# Shaping a minibinder for a bacterial PTS EIIA protein

A lone phenylalanine, set on a strand beside a histidine, marked the binding site on the target, a bacterial PTS EIIA type-2 domain-containing protein. Around it lay aliphatic side chains, loops bearing aspartates, and several arginines.

Target sequence: MILEELINPDNVLCNAHARSKKHCLQILSELLARSAGEISNEEIFSRLIERERLGCTSLDAGIAFPHCRVEGVTASSGALMKLSSPVDFDASDGEDVDIVFGLMVPVELDDNHRADINMIASSLMSQDLRAAIRAAKTSKELYQALLSQQRPANDANEEAEAGSAPQ

Starting minibinder, 71 residues: DNFTPQERRIYRLLTEEGLERMKEEHRKESPEYDPFFEMVEALLRQGEYRLMVRFFEVIFHLFFPDSPLFQ

A model of the two together, with the target as the first chain:
Amino acid sequence: MILEELINPDNVLCNAHARSKKHCLQILSELLARSAGEISNEEIFSRLIERERLGCTSLDAGIAFPHCRVEGVTASSGALMKLSSPVDFDASDGEDVDIVFGLMVPVELDDNHRADINMIASSLMSQDLRAAIRAAKTSKELYQALLSQQRPANDANEEAEAGSAPQ
Amino acid sequence: DNFTPQERRIYRLLTEEGLERMKEEHRKESPEYDPFFEMVEALLRQGEYRLMVRFFEVIFHLFFPDSPLFQ
Repeated sequence: MILEELINPDNVLCNAHARSKKHCLQILSELLARSAGEISNEEIFSRLIERERLGCTSLDAGIAFPHCRVEGVTASSGALMKLSSPVDFDASDGEDVDIVFGLMVPVELDDNHRADINMIASSLMSQDLRAAIRAAKTSKELYQALLSQQRPANDANEEAEAGSAPQ
Repeated sequence: DNFTPQERRIYRLLTEEGLERMKEEHRKESPEYDPFFEMVEALLRQGEYRLMVRFFEVIFHLFFPDSPLFQ
């Protein structure tokens, strides 16, 4: 999966100001609408709210993964927000949320979509990614933090050469 | 750790036998494995039970939107 196909730099917002979970989902819908063609942010917001009614999308430790299936969407699309002040998502661990990764997907998922969703969710549970996101001070830094954590093993070899003494 | 009632229900179902039953109930024309259940099984083997329950509760209906389970 190519992360650049999933999340556009314009869909990354550092220091987002949300007053509540609902307001956060509204901002998220506006970001997702940028890559949604003719689908309105109001429809995306409605679908995000429908999913949230089934249960909180917190993955613990201040991370939320709101998502929705939207008719008319042909490729999965993501948005990432770092909130300037944590927001109460009614998380069962009692932690307010400061990192929100939203995902909009087609109504019908293929196996590649399923694998990509799985990788995104597991990455969001990573302490290394959470720390990199929290250290970011601009939307550009936030986007770069996300890209650096998503690379597979071949890039890990290049990363290891850069980050450790030559063998 | 304190699970909510729904989290505890999920936790009690996510045993080796429970996972095998859920995979059978959610089979379609999908491949022989499903990335969702692969991740749940990996978390189970690692003893990451809290993360396993959160992953399941958050992601399950994204993968299986028509399932009546945990509705």

Every structure and binding outcome here was computed rather than measured.

Initially, the binder's fourth helix laid Phe55, Val58, Ile59, Leu62 and Phe63 across a hydrophobic surface that included target Phe65, Ile117, Ala121 and Met125. Its third helix met target Arg114, Asn118 and Ser122. Each variant was made from the parent sequence, the best design up to that point. Below, residues belong to the binder unless marked as the target's.

## The charged rim and outer surface

The first variant combined Phe36 to Ala, Arg50 to Lys and Glu57 to Arg. The predicted call was greatly reduced binding. Arg50 had formed a salt bridge with target Asp60 and a hydrogen bond to target Ser92, while the other two residues only grazed the target. Lysine keeps arginine's charge but offers fewer ways to hydrogen bond. No reliable pose emerged, however, so the cause stayed open.

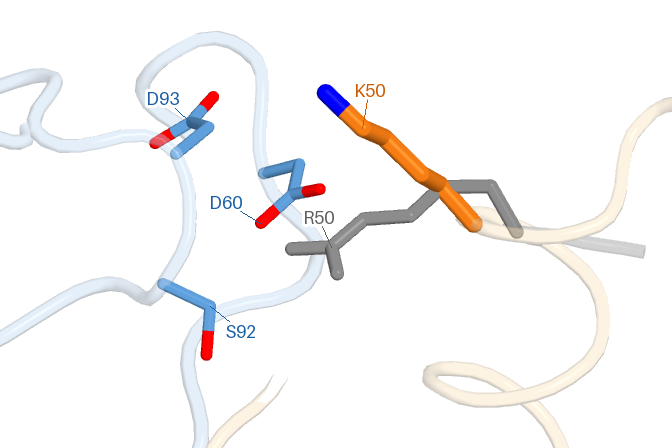
Arg50 (gray) to Lys (orange), with target Asp60, Ser92 and Asp93 in blue. Throughout, dashed lines are the polar contacts of just the one model drawn; the text counts only contacts that most of the models share.

With Arg12 to Glu, Glu20 to Arg and Glu41 to Arg, modelled affinity seemed far below that of the parent sequence. None of these positions held a lasting target contact before or after. Elsewhere, Asp34 lost its salt bridge with target Arg114, and Glu7 approached the like-charged target Asp60, suggesting that the charge reversals acted indirectly.

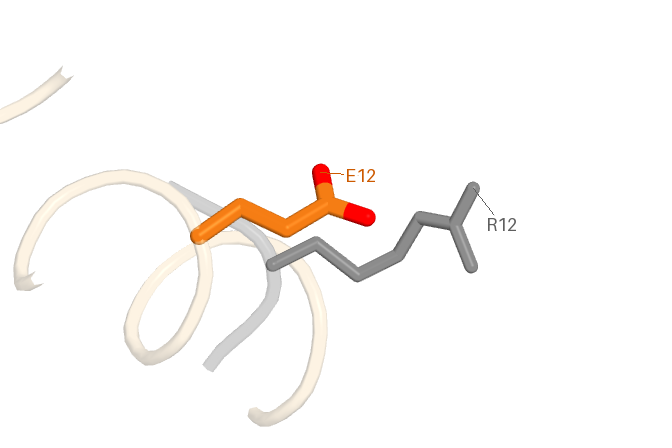
Arg12 to Glu, with the old binder laid onto the new pose and no target residue near enough to draw.

Glu7 to Asn, Arg50 to Asn and Pro65 to Gln were predicted to render the binder much less potent. The old residues had engaged target Ser92, Asp60 and Arg69. The shorter asparagines may have fallen short of their partners, but the complex could not be modelled with confidence.

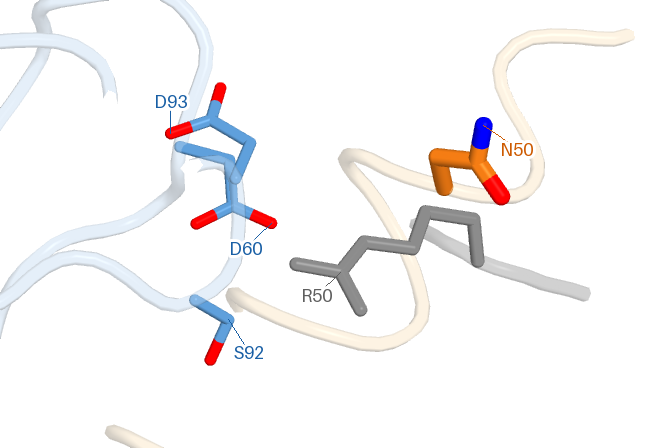
Arg50 to Asn, with target Asp60, Ser92 and Asp93.

## The ends of the hydrophobic face

Phe63 to Asn, alone, was a probable large impairment. The ring had rested against target Arg114 and Ile117. Asparagine kept only the packing with target Arg114, and a backbone hydrogen bond to that residue disappeared. A small polar group apparently could not cover this nonpolar patch.

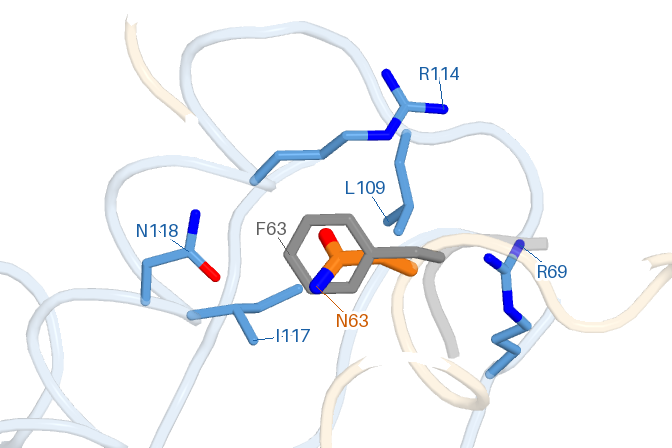
Phe63 to Asn, with target Arg69, Leu109, Arg114, Ile117 and Asn118.

Next came Glu24 to Ala, Leu51 to Gln and His61 to Arg, and the predicted call was enhanced binding. Gln51 retained leucine's contact with target Met125 and added a hydrogen bond to the backbone of target Leu59. Where histidine had found no regular partner, the longer Arg61 lay against target Leu54 and bonded to its backbone, despite the positive target Arg51 nearby. Position 24 stayed out of contact, while Ser30 and Glu32 gained contacts with target Asp111. The new hydrogen bonds plausibly helped, though no edit was isolated. All three entered the parent sequence.

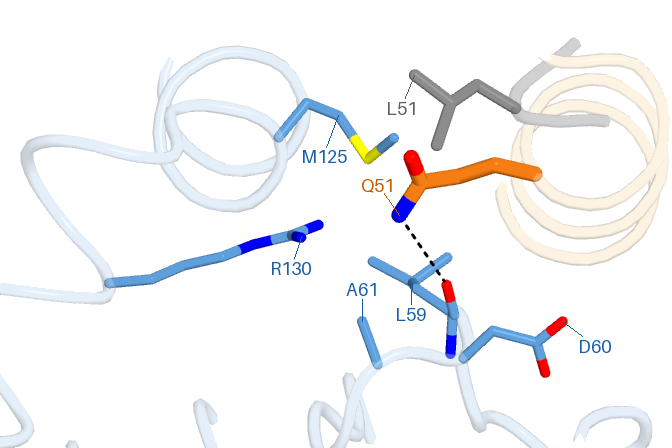
Leu51 to Gln, with target Leu59, Asp60, Ala61, Met125 and Arg130.

## Along the target's helix and aspartate loops

Ser30 to Gln, Phe36 to Tyr and Phe55 to Met gave a computed affinity far lower than the new parent sequence had. Tyr36 touched target Asn118 more fully, and Met55 added target Leu59 to its contacts with target Ala121 and Met125. Gln30, however, lost the hydrogen bond to target Asp111. The added contacts may not have repaid that loss or the exchange of a rigid ring for a flexible chain.

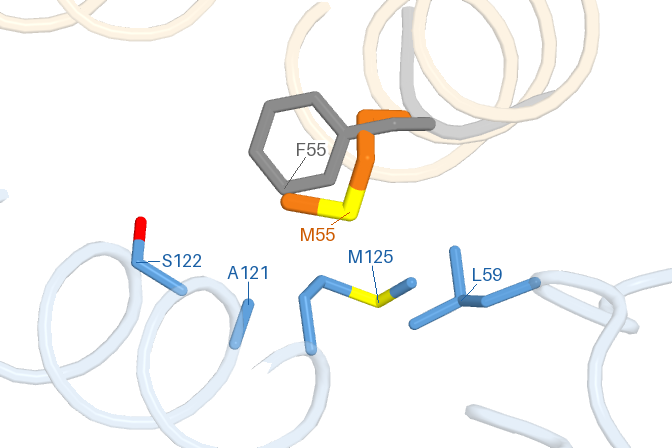
Phe55 to Met, with target Leu59, Ala121, Ser122 and Met125.

Glu7 to Thr, Glu29 to Asp and Met39 to Ser were expected to make the binder much weaker. Thr7 lost the hydrogen bond to target Ser92, and Asp29 merely brushed target Asp111. Ser39 traded packing against target Ser122 and Met125 for a hydrogen bond to target Asn118, perhaps a poor return for methionine's reach and nonpolar bulk.

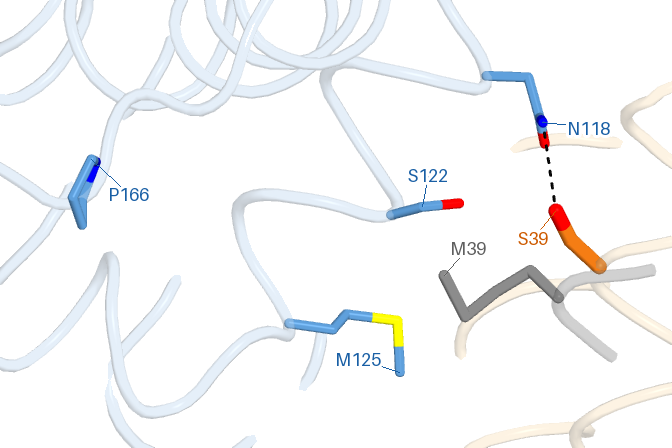
Met39 to Ser, with target Asn118, Ser122 and Met125.

Arg50 to Tyr, Arg54 to His and Ile59 to Trp amounted to a probable severe impairment. Tyr50 let go of target Asp60 and Asp93. Arg54 had bonded to the backbones of target Cys56 and Ser58, whereas histidine reached only the latter. Trp59 added target Ile117, Ile120 and Leu124 to isoleucine's contacts, but its bulk may have unsettled the fit.

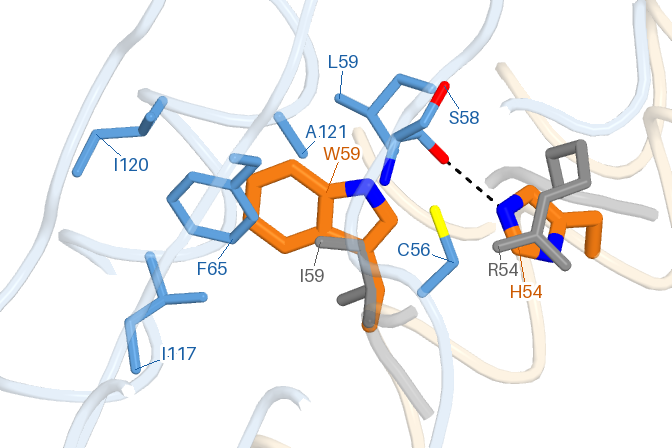
Ile59 to Trp and Arg54 to His, with target Cys56, Ser58, Phe65, Ile117, Ile120 and Ala121.

For Tyr33 to Arg, Phe36 to Tyr and Arg61 to Lys, the prediction was sharply reduced binding. Tyr33 had packed against and hydrogen bonded to target Arg114. Arg33 did neither, possibly through charge repulsion. Lys61 still touched target Leu54 but lacked the bond to its backbone, and position 36 remained marginal.

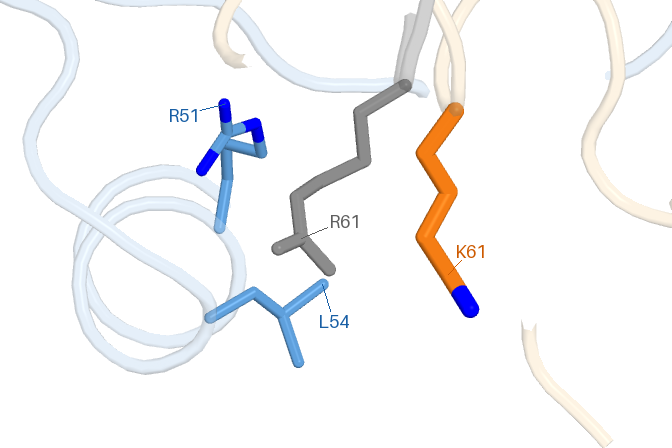
Arg61 to Lys, with target Arg51 and Leu54.

Modelled affinity also seemed far lower after Glu7 to Ser, Gln51 to Asp and Arg54 to Leu. Hydrogen bonds to target Ser92 and to the backbones of target Leu59, Cys56 and Ser58 vanished, although positions 51 and 54 kept their packing. Leucine's side chain cannot donate to backbone carbonyls, so packing alone may have been insufficient along this loop.

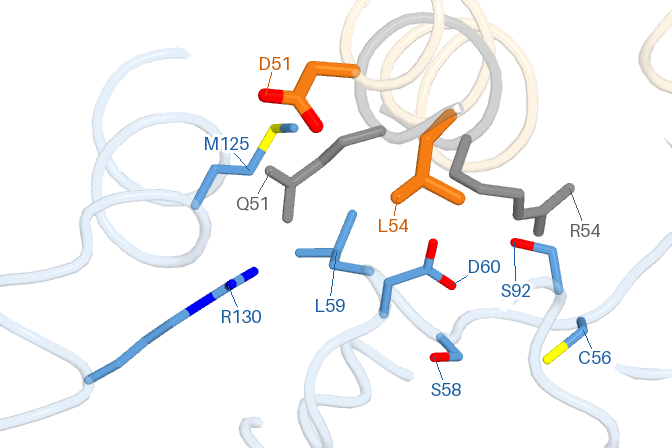
Arg54 to Leu and Gln51 to Asp, with target Cys56, Ser58, Leu59, Asp60 and Met125.

Met39 to Glu, Glu57 to Lys and Phe63 to Glu were predicted to leave the binder less potent. Glu39 kept target Met125 but lost target Ser122, and Lys57 gave up a faint contact with target Cys56. Glu63, unlike the earlier asparagine, still lay against both target Arg114 and Ile117. Its extra length and negative charge might explain the milder setback, though the parent sequence and accompanying edits differed.

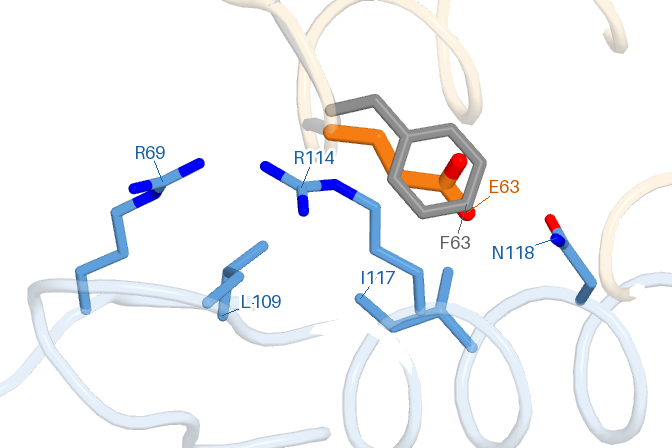
Phe63 to Glu, with target Arg69, Arg114 and Ile117.

Tyr33 to Glu, Arg50 to Leu and Arg54 to Gln were a probable major impairment. Glu33 lost target Arg114 despite their opposite charges. Leu50 sat against target Ser92 and Asp93, having left target Asp60. Gln54 bonded to target Ser92 instead of the backbones of target Cys56 and Ser58, again suggesting that arginine's grip on that loop was hard to replace.

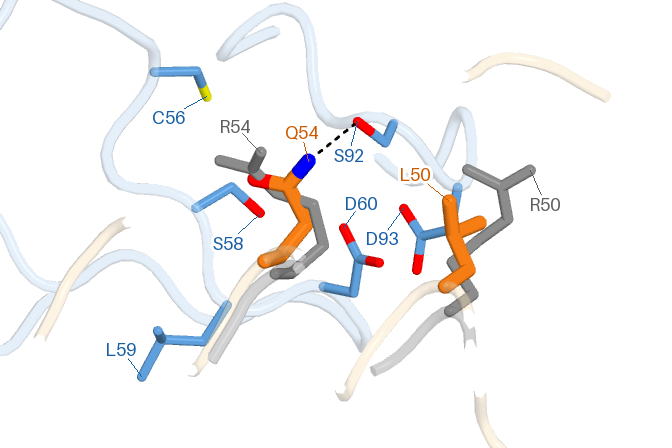
Arg54 to Gln and Arg50 to Leu, with target Cys56, Ser58, Asp60, Ser92 and Asp93.

## The central patch and its surroundings

Thr4 to Asn, Glu38 to Asp and Ile59 to Val drew a prediction of enhanced binding. Positions 4 and 38 had no persistent target partner in either form. Ile59 had packed against target Phe65 and Ala121, whereas the smaller valine only skimmed target Ile117 and Ala121. Gln51 also lost its hydrogen bond to target Leu59. The contacts did not explain the gain, but all three edits were carried forward.

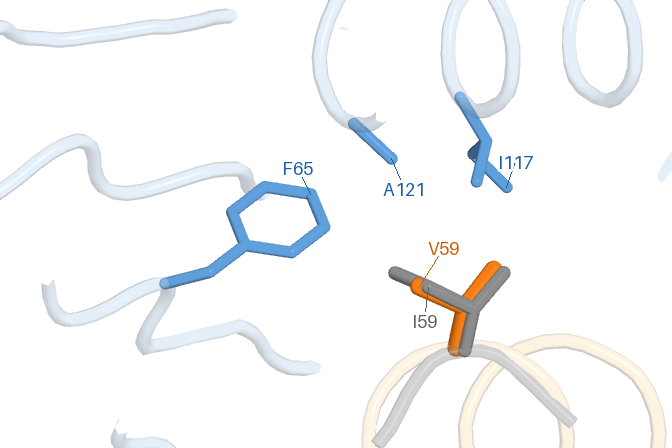
Ile59 to Val, with target Phe65, Ile117 and Ala121.

With Gln51 to Met, Val58 to Ala and Leu62 to His, computed affinity appeared far below that of the updated parent sequence. Position 51 stayed against target Met125, but the pose shifted. Ala58 lost target Leu59 and Phe65, while His62 left target Phe65, His67 and Ile117 for target Arg51 and Leu54. New hydrogen bonds apparently could not replace the lost hydrophobic packing.

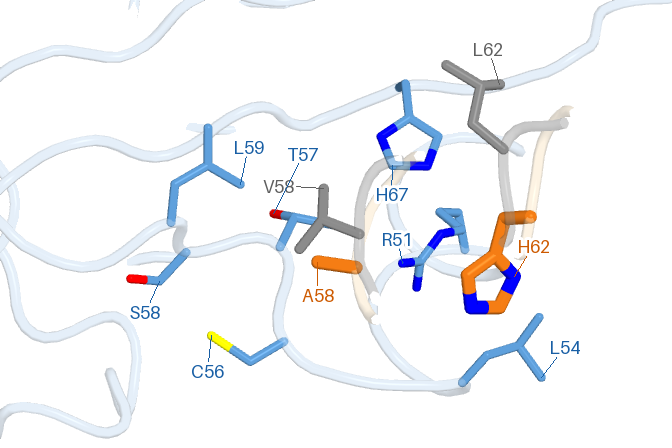
Val58 to Ala and Leu62 to His, with target Arg51, Leu54, Thr57, Leu59 and His67.

Ala42 to Lys, alone, was predicted to render the binder more potent, and it joined the parent sequence. Neither residue held a stable target contact, so the interface offered no direct explanation. A longer-range electrostatic effect was one possibility.

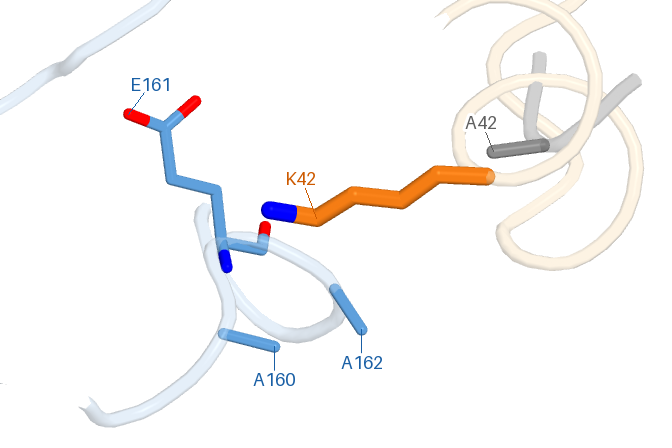
Ala42 to Lys, with target Ala160, Glu161 and Ala162.

Gln51 to Met, now alone, was a probable wash, and glutamine was retained. Both side chains lay against target Met125, although Leu43 lost its contact there. This tolerance suggested that the earlier loss involving Met51 came mainly from the edits at 58 or 62.

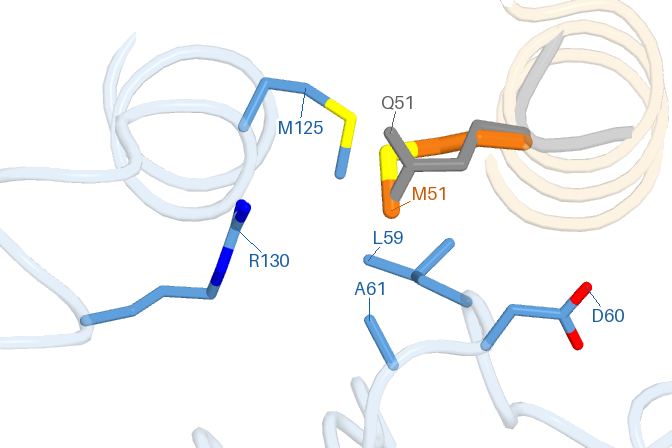
Gln51 to Met, with target Leu59, Asp60, Met125 and Arg130.

For Glu48 to Lys, Arg54 to Tyr and Val59 to Ala, the predicted call was greatly reduced binding. Glu48 had made no regular contact and Val59 only light ones, so losing Arg54's bonds to the target backbone was a plausible cause. Without a trustworthy pose, that remained uncertain.

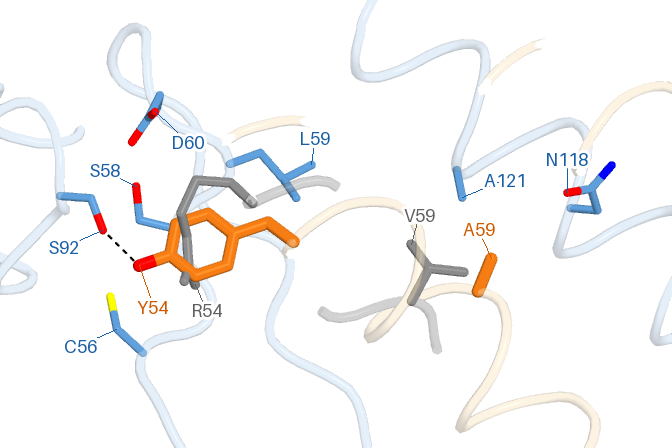
Arg54 to Tyr and Val59 to Ala, with target Cys56, Ser58, Leu59, Asp60 and Ala121.

## The whole interface

The best design carried Thr4 to Asn, Glu24 to Ala, Glu38 to Asp, Ala42 to Lys, Leu51 to Gln, Ile59 to Val and His61 to Arg. It was predicted to bind far better than the starting design, with a confidently modelled interface.

Final sequence: DNFNPQERRIYRLLTEEGLERMKAEHRKESPEYDPFFDMVEKLLRQGEYRQMVRFFEVVFRLFFPDSPLFQ

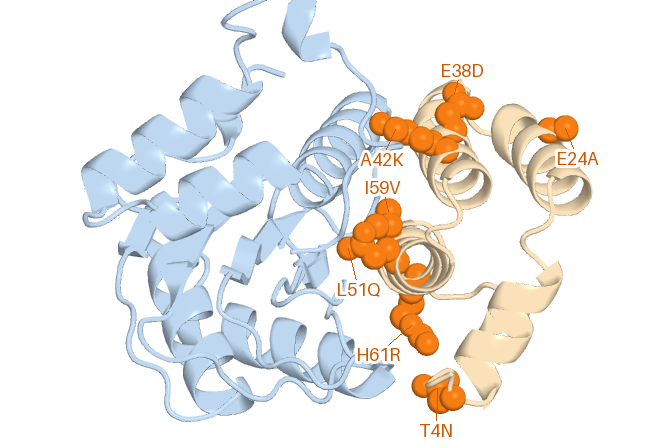
The final complex, with the target pale blue, the binder pale orange and side chains differing from the start as orange spheres.

The predictions favored a hydrophobic face of Phe55, Val58, Leu62 and Phe63 over target Phe65, Ile117, Ala121 and Met125, although only Phe63 was tested alone. Valine sufficed at 59, glutamine and methionine served about equally at 51, and lysine was preferred to alanine at 42.

Around that face, they favored long hydrogen bond donors: Arg54 and Arg61 toward the target backbone, and Arg50 beside target Asp60. They also favored keeping Tyr33 against target Arg114, Met39 against target Ser122, and the hydrogen bonds of Glu7 and Ser30. These preferences rested on combined edits. The changes they argued against were replacing those arginines, trading nonpolar packing for small or polar side chains, and reversing several surface charges at once.